Mutating a nanobody against a cupin domain-containing protein

The target was a cupin domain-containing protein from Rhizobium leguminosarum.

Target sequence: MATALKVELASLRQGDGLTAAFEGRAHEAPVSFFEVDMKEGGSVPLHRHPYAELWIVADGEVAFTVDGESGPARIGEVVIVPAGIAHCFQNTGRGRLQMTCIHASDTFITEWL

Starting nanobody, numbered sequentially along the chain: QVQLVESGGGLVQPGGSLRLSCAASGSDFSKKPYGWYRQAPGKQRELVAHINTEDYTFYADSVKGRFTISRDNAKNTVYLQMNSLKPEDTAVYYCNEYPPVTRGFPDFDAFGDTSWGQGTQVTVSS

The two are predicted to dock like this:
Amino acid sequence: MATALKVELASLRQGDGLTAAFEGRAHEAPVSFFEVDMKEGGSVPLHRHPYAELWIVADGEVAFTVDGESGPARIGEVVIVPAGIAHCFQNTGRGRLQMTCIHASDTFITEWL
Amino acid sequence: QVQLVESGGGLVQPGGSLRLSCAASGSDFSKKPYGWYRQAPGKQRELVAHINTEDYTFYADSVKGRFTISRDNAKNTVYLQMNSLKPEDTAVYYCNEYPPVTRGFPDFDAFGDTSWGQGTQVTVSS
Repeated sequence: MATALKVELASLRQGDGLTAAFEGRAHEAPVSFFEVDMKEGGSVPLHRHPYAELWIVADGEVAFTVDGESGPARIGEVVIVPAGIAHCFQNTGRGRLQMTCIHASDTFITEWL
Repeated sequence: QVQLVESGGGLVQPGGSLRLSCAASGSDFSKKPYGWYRQAPGKQRELVAHINTEDYTFYADSVKGRFTISRDNAKNTVYLQMNSLKPEDTAVYYCNEYPPVTRGFPDFDAFGDTSWGQGTQVTVSS
């Protein structure tokens, strides 16, 4: 029978927001991700994970802080956050930030600082 | 609903000190983390210091050893003591409040509801 499965991102949206959350555990996949869709001026506070995380900007501009270093990321760049490293980010562009945050884990594990 | 008012900025010589205050109202202050951010002309807003409801503090590498974040729950106020100021510290400084740490997933739109105020200008000039 069919071995490919599709899931609508819209069905994975959290609460009333536009960000989708995918945990691979439910699909026997070894990764999880957020499809971030965050309004202008939005800010995610300092936190860390026991695994690495990658950010791929699809639209907009993000300002990150990773282990005390800050910088911008834009379309065409990948931000690499090593396991255990404190990080946060903000939407510093005009309009909404659209970004894929890939977590090297089949479930989300977050320590808010 | 939440109102954050930054104050204490000014003009200071290199090597000088300033103490910034962030007065919070309309919030359950003692149960929320706070951060200080800054934005220099032509640059992105960046995290400077963070304090949670326990003993945890975090500083950007550029300010470690020179800046100290603290909070006074009785006055609903967050402070940033800035010592050994350098010209590169020149910026508008903003404080920000975060949701309680009990949430499982980030609510990216709730985080995006944070309004940035006018901030307080710090100018370090010889």

Every structure and binding outcome described here was predicted by computation, and none was measured.

We first examined binding for Gly104Asn+Phe105Glu, and the predicted result was a gain over the starting design. In the binder's CDR3 loop, Gly104 had made no lasting contact, whereas asparagine lay against target Phe108 and Ile109 and hydrogen-bonded to Thr110. Glu105 kept the phenylalanine's contacts with target Phe34 and Phe108, although it brought a negative charge near Glu23. The new hydrogen bonds may have helped, but the two mutations could not be judged separately. This mutant became the reference.

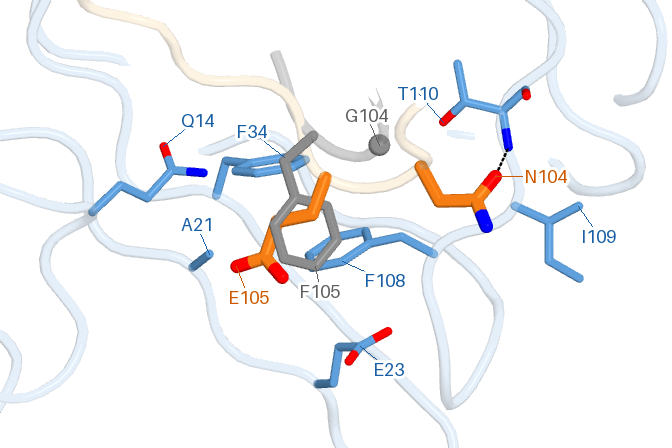
Gly104Asn+Phe105Glu near target Glu23, Phe34, Phe108, Ile109 and Thr110, with old side chains in gray, new ones in orange and target residues in blue. The close-ups each come from a single predicted structure, whose polar contacts are dashed; only those that persist from model to model count as bonds in the text.

Mutant Asp107Ser was predicted to be affinity-lowering. This CDR3 aspartate had only grazed target Gln14, and serine found no steady partner. Hydrogen bonds disappeared elsewhere, including those from binder Tyr98 to target Ser43 and from binder Arg103 to target Trp112, so the effect may have been indirect.

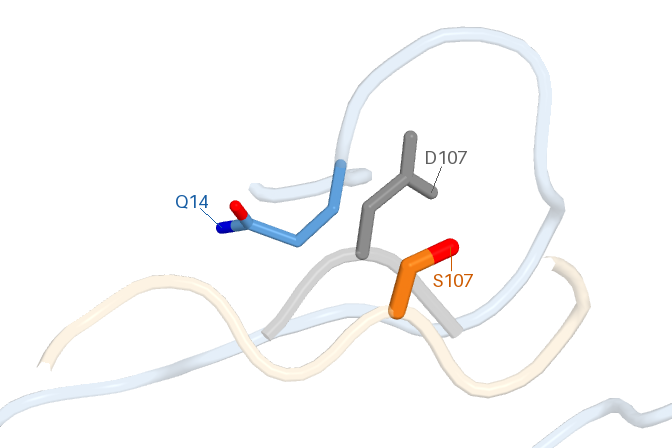
Asp107Ser beside target Gln14.

With Pro33Phe+Thr102Lys+Gly112Asp, the binder was expected to bind better. In CDR1, Pro33 had held no steady contact, while the larger, aromatic phenylalanine reached target Trp112 and Leu113. In CDR3, Lys102 made a backbone hydrogen bond to Trp112, which threonine had only brushed. Asp112 turned glycine's glancing contacts into packing on target Met38 and Lys39, a hydrogen bond to the Lys39 backbone and a salt bridge with Arg96. Any of these could have contributed, and all three mutations entered the reference.

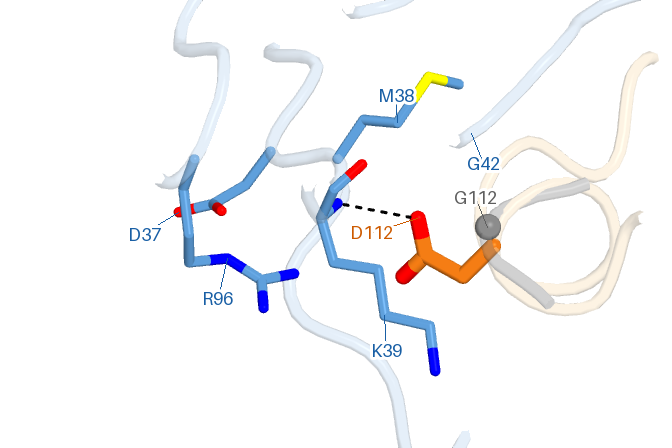
Gly112Asp among target Met38, Lys39 and Arg96.

Tyr56Met left the binder no more or less sticky in the model. The CDR2 tyrosine had rested on target Leu113, and methionine made only light contact there. The ring therefore seemed dispensable, and the reference stayed as it was.

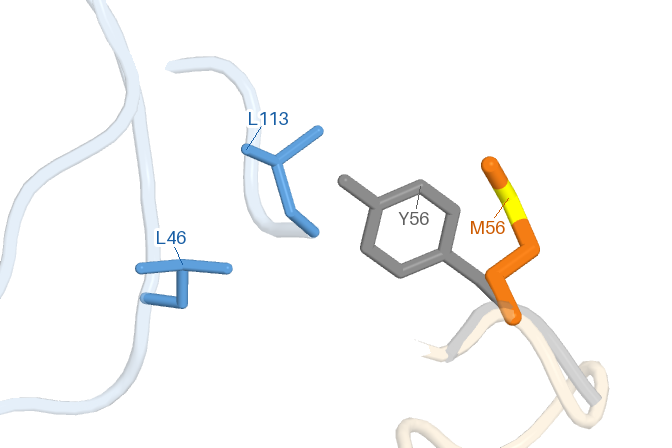
Tyr56Met near target Leu46 and Leu113.

For Asp113Pro, the computed result was a loss relative to the reference. The binder's CDR3 aspartate had been loosely near target Lys39, and proline just skimmed Gly41 and Gly42. Binder Tyr98 also came away from target Ser43 and Val44. Proline removes a charge and restricts the backbone, either of which might have unsettled the loop.

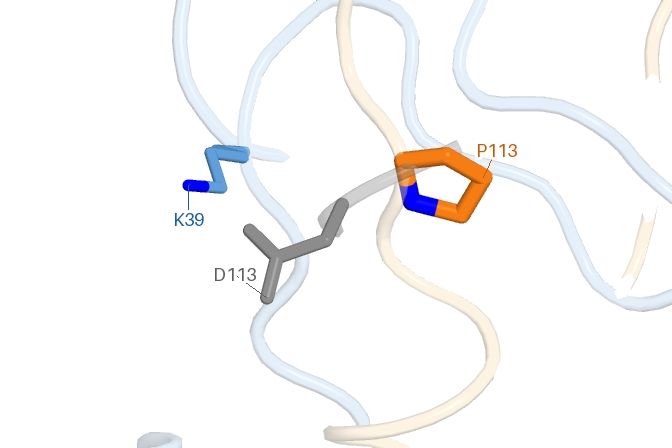
Asp113Pro near target Lys39.

Mutant Tyr98Ser+Asp107Glu+Phe111Ser was classed by the prediction as affinity-lowering. Unlike the aspartate, Glu107 reached well into the target, hydrogen-bonding to His47, His49 and Thr110, though close to the like charge of Glu53. Meanwhile, two CDR3 rings that had covered target Ser43, Val44 and Pro45 were gone. Ser98 retained only Pro45, and Ser111 lost both the close packing and a backbone pairing with Ser43. New polar contacts apparently could not offset what the combination cost.

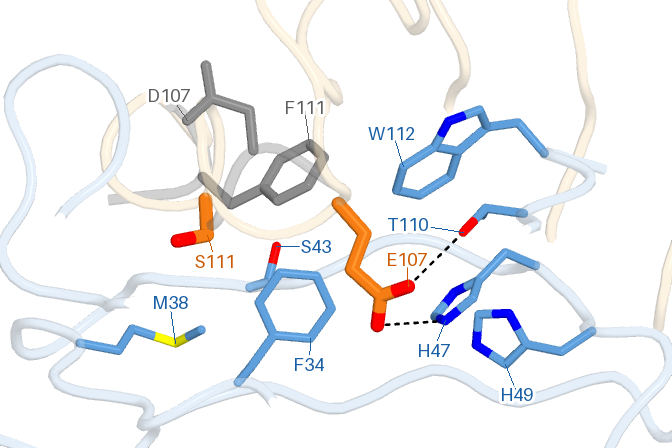
Asp107Glu+Phe111Ser near target Phe34, Ser43, His47, His49, Thr110 and Trp112.

With Asn104His+Phe108Val, the binder was expected to bind about equally well. In this reference, Asn104 only skirted target residues 108 to 110, and histidine instead brushed Trp112. The binder's Phe108 had filled a largely hydrophobic patch formed by target Thr19, Phe34, Val36, Val44 and Phe89. Valine gave up Val44 and Phe89, so in this pairing a smaller hydrophobic group seemed sufficient. Neither mutation was kept.

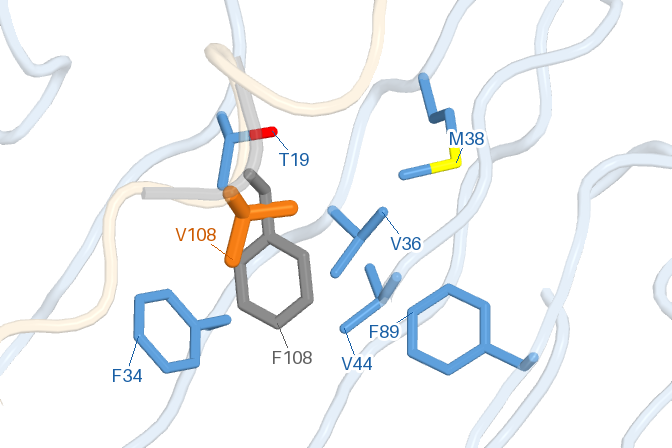
Phe108Val against target Thr19, Phe34, Val36, Val44 and Phe89.

Asp107Asn made the binder neither more nor less sticky in the prediction. Asparagine settled against target Gln14, where aspartate now had no stable contact, but was not adopted. Taken with the earlier serine, this suggested that an aspartate-like shape mattered more here than charge.

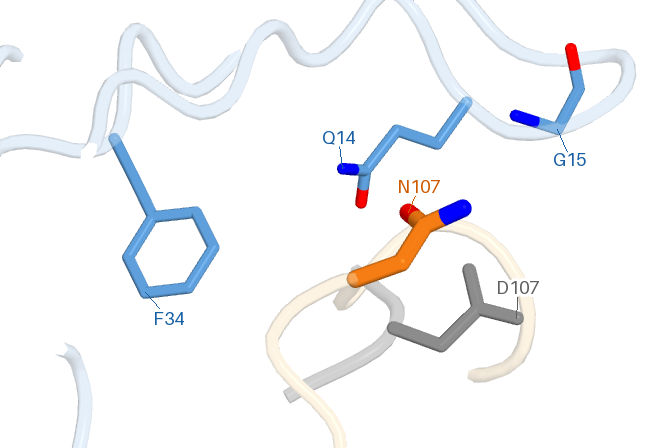
Asp107Asn near target Gln14, Gly15 and Phe34.

We then examined Tyr98Val+Phe108Ile, and the predicted result was a loss. Binder Ile108 kept most of the hydrophobic patch, missing only target Phe89. Binder Val98, like serine before it, held target Pro45 but no longer reached Ser43 or Val44. Since valine had been tolerated at 108, losing the tyrosine was the likelier cause, although neither mutation was tested alone.

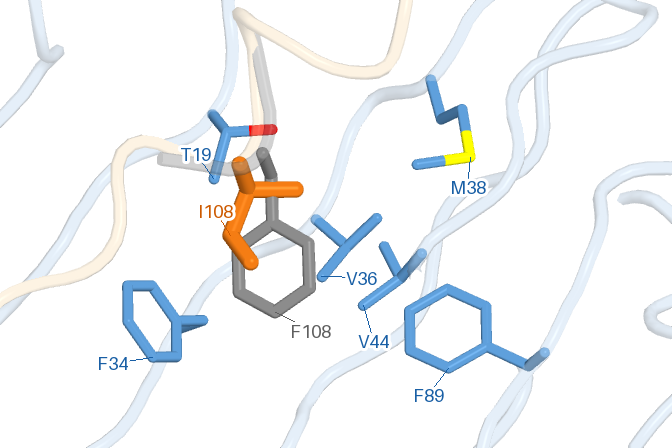
Phe108Ile against target Thr19, Phe34, Val36, Val44 and Phe89.

Mutant Asn104Asp came out of the calculation as affinity-preserving and was not carried forward. The asparagine's faint contacts with target Phe108, Ile109 and Thr110 gave way to no steady contact at all. As the histidine mutant had hinted, this side chain seemed to contribute little in this reference.

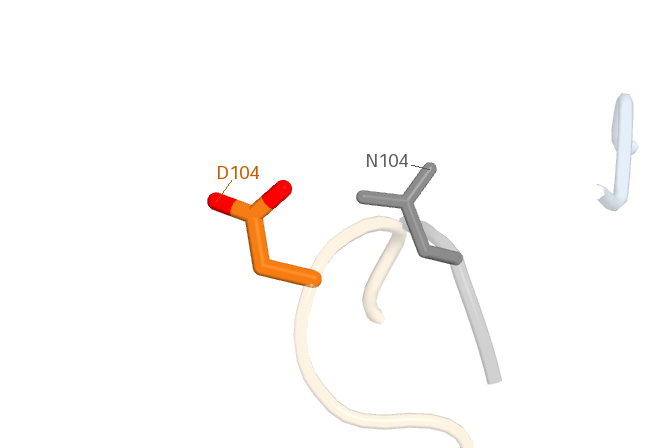
Asn104Asp, with the old binder laid onto the new pose and no target residue close enough to draw.

With Asn96Glu+Phe108Ile+Asp109Glu, all in CDR3, the binder was expected to bind worse. Glu96 preserved the hydrogen bond to target Ser43, but Ile108 now reached only Thr19 and Phe34 of its patch. Binder Asp109 had hydrogen-bonded to target Leu18 and Thr19, whereas glutamate merely lay against Gly17. An extra methylene can misplace a carboxylate even though the charge is unchanged, and that may have added to the thinner packing.

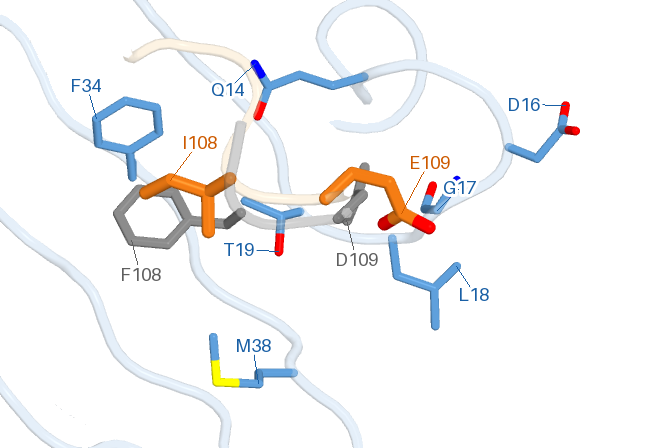
Phe108Ile+Asp109Glu near target Gly17, Leu18, Thr19 and Phe34.

Tyr98Ser+Thr114His rendered the modelled binder less sticky. In CDR3, His114 kept threonine's contact with target Ser43 and added a hydrogen bond to its backbone. Ser98 again let go of target Ser43 and Val44, and binder Asp109 lost its bonds to target Thr19. The recurring pattern pointed toward a need for the tyrosine's broad ring.

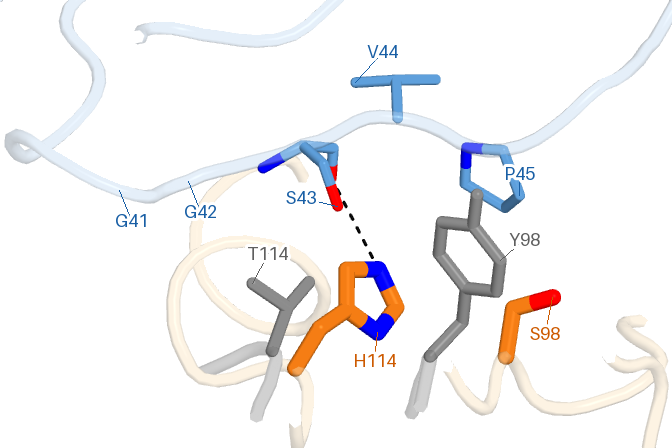
Tyr98Ser+Thr114His beside target Ser43, Val44 and Pro45.

For Tyr56Phe+Pro106Arg+Phe111Tyr, the computed result was a loss relative to the reference. Both aromatic swaps preserved their contacts, Phe56 with target Leu113 and Tyr111 with target Ser43, Val44, Pro45 and Trp112. The larger change was in CDR3 at 106, where proline had nestled against target Phe34 and Trp112 and arginine instead formed a salt bridge with Glu23. Trading rigidity and nonpolar packing for a charge pair was a plausible cause, though not an isolated one.

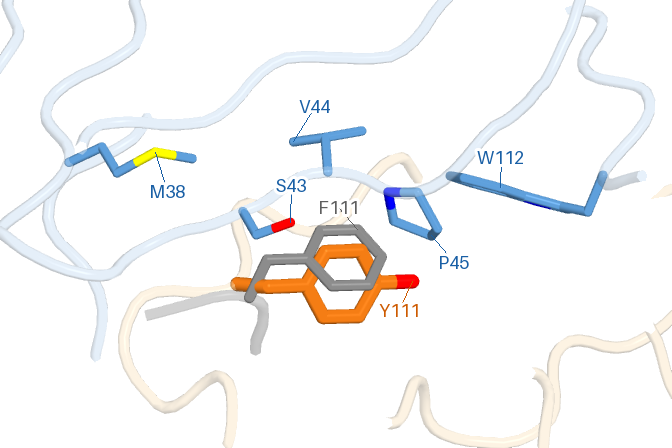
Phe111Tyr near target Ser43, Val44, Pro45 and Trp112.

Mutant Arg103Lys was predicted to be affinity-preserving. At this CDR3 position, both long, positive side chains made only passing contact with target Thr110 and Trp112. Exchanging them apparently changed little, and arginine stayed.

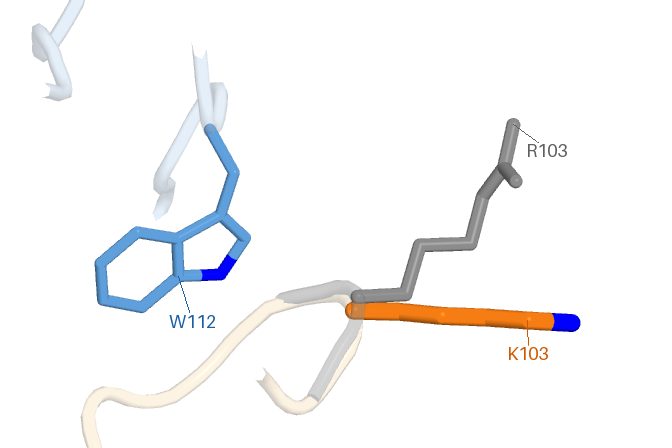
Arg103Lys beside target Trp112.

With Arg103Gly, the binder was expected to bind better. In place of arginine's marginal contacts, glycine made a backbone hydrogen bond to target Trp112, while the corresponding bond from binder Lys102 disappeared. Next door, binder Asn104 settled onto target Phe108 and Ile109. Glycine permits backbone angles that arginine and lysine disfavor, which may have let the loop fit more closely. This mutant became the reference.

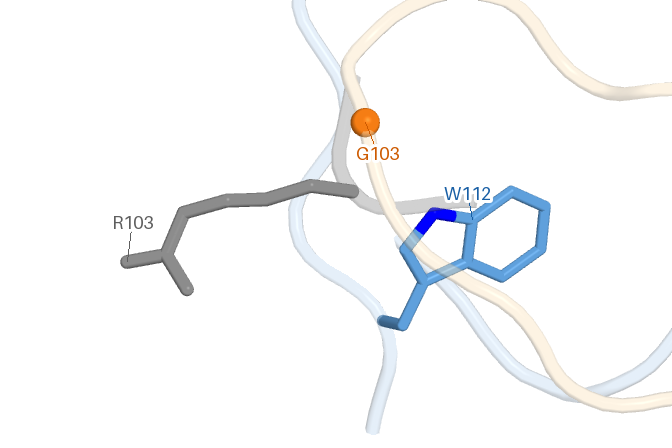
Arg103Gly beside target Trp112.

Asn52Ile+Tyr98Trp+Val101Ile rendered the binder far less sticky in the prediction. In CDR2, Asn52 had hydrogen-bonded to the backbone of target Leu113, which an isoleucine side chain cannot do. Binder Tyr98 and Val101, which had rested on target residues 43 to 45 and on Trp112 respectively, both grew larger. A lost bond or crowding were possible causes, but the model could not place the mutant reliably, so its contacts offered no explanation.

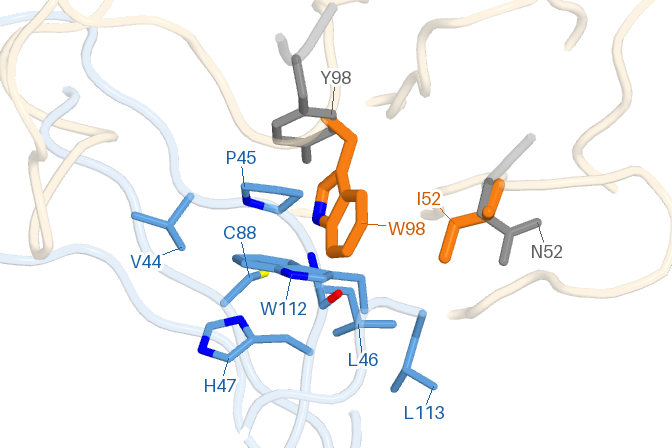
Asn52Ile+Tyr98Trp laid onto the earlier design's pose, near target Val44, Pro45, Leu46, Trp112 and Leu113.

We examined Tyr56Leu, and the predicted result was parity with the reference. Leucine leaned on target Leu113 as tyrosine had. Together with methionine, it suggested that several hydrophobic side chains could serve here, and tyrosine was retained.

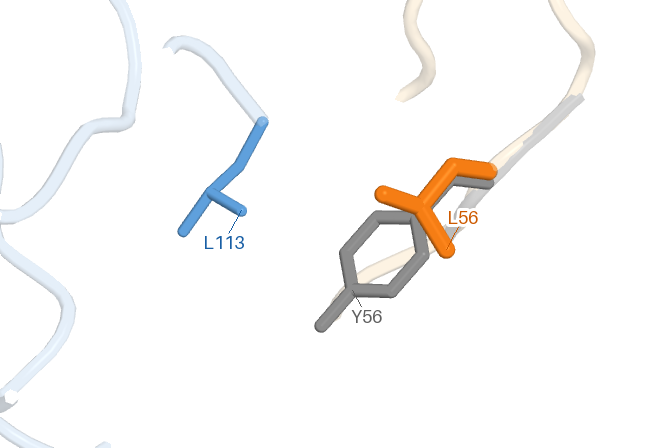
Tyr56Leu beside target Leu113.

Mutant Phe33Trp+Asn96Phe was computed to be strongly affinity-lowering. Binder Phe33 had fitted against target Trp112 and Leu113, and binder Asn96 had hydrogen-bonded to target Ser43. Both replacements added bulk, and phenylalanine could not supply that side-chain bond. No trustworthy binding arrangement emerged, so the cause remained uncertain.

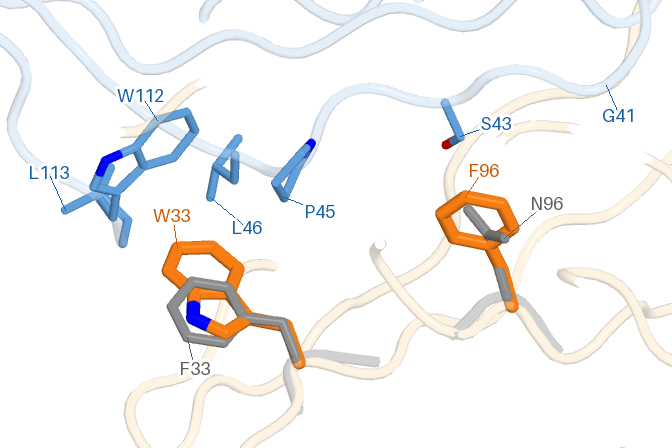
Phe33Trp+Asn96Phe laid onto the earlier design's pose, near target Ser43, Pro45, Trp112 and Leu113.

The best design overall carried Pro33Phe+Thr102Lys+Arg103Gly+Gly104Asn+Phe105Glu+Gly112Asp. It had a confidently modelled interface and was predicted to bind far better than the starting nanobody.

Final sequence: QVQLVESGGGLVQPGGSLRLSCAASGSDFSKKFYGWYRQAPGKQRELVAHINTEDYTFYADSVKGRFTISRDNAKNTVYLQMNSLKPEDTAVYYCNEYPPVKGNEPDFDAFDDTSWGQGTQVTVSS

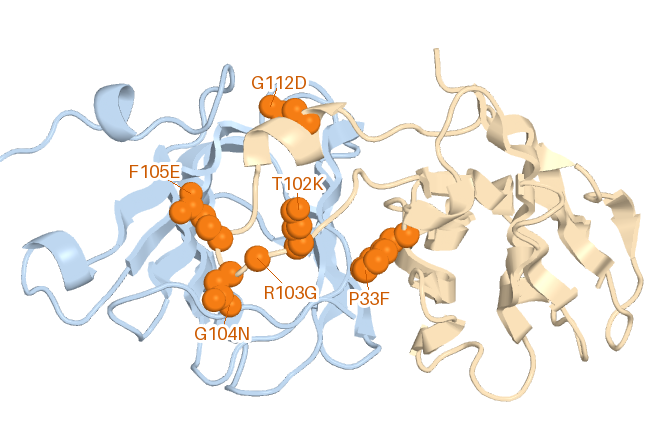
The whole final complex, with the target in pale blue, the binder in pale orange and side chains that differ from the start as orange spheres.

So what did this target want? The predictions favored a binder whose CDR3 covered its nonpolar surfaces: aromatic Tyr98 and Phe111 over target residues 43 to 45, Pro106 against target Phe34 and Trp112, and a hydrophobic residue at 108 on the patch around target Val36. Binder Phe33 and Val101 added packing on target Trp112, and position 56 accepted several hydrophobic groups beside target Leu113.

Around that packing, the favored designs had short polar side chains: binder Asn52 at target Leu113, Asn96 at target Ser43, Asp109 near target Gly17, and Asp112 and Asp113 by target Lys39. Glycine was preferred at binder position 103, and aspartate or asparagine at 107. The predictions argued against serine at 107 and proline at 113. From combined mutants only, they also cautioned against shrinking 98 or 111, lengthening 109, adding bulk at 33, 96, 98 or 101, removing the polar group at 52, and giving up nonpolar packing to gain a hydrogen bond or salt bridge.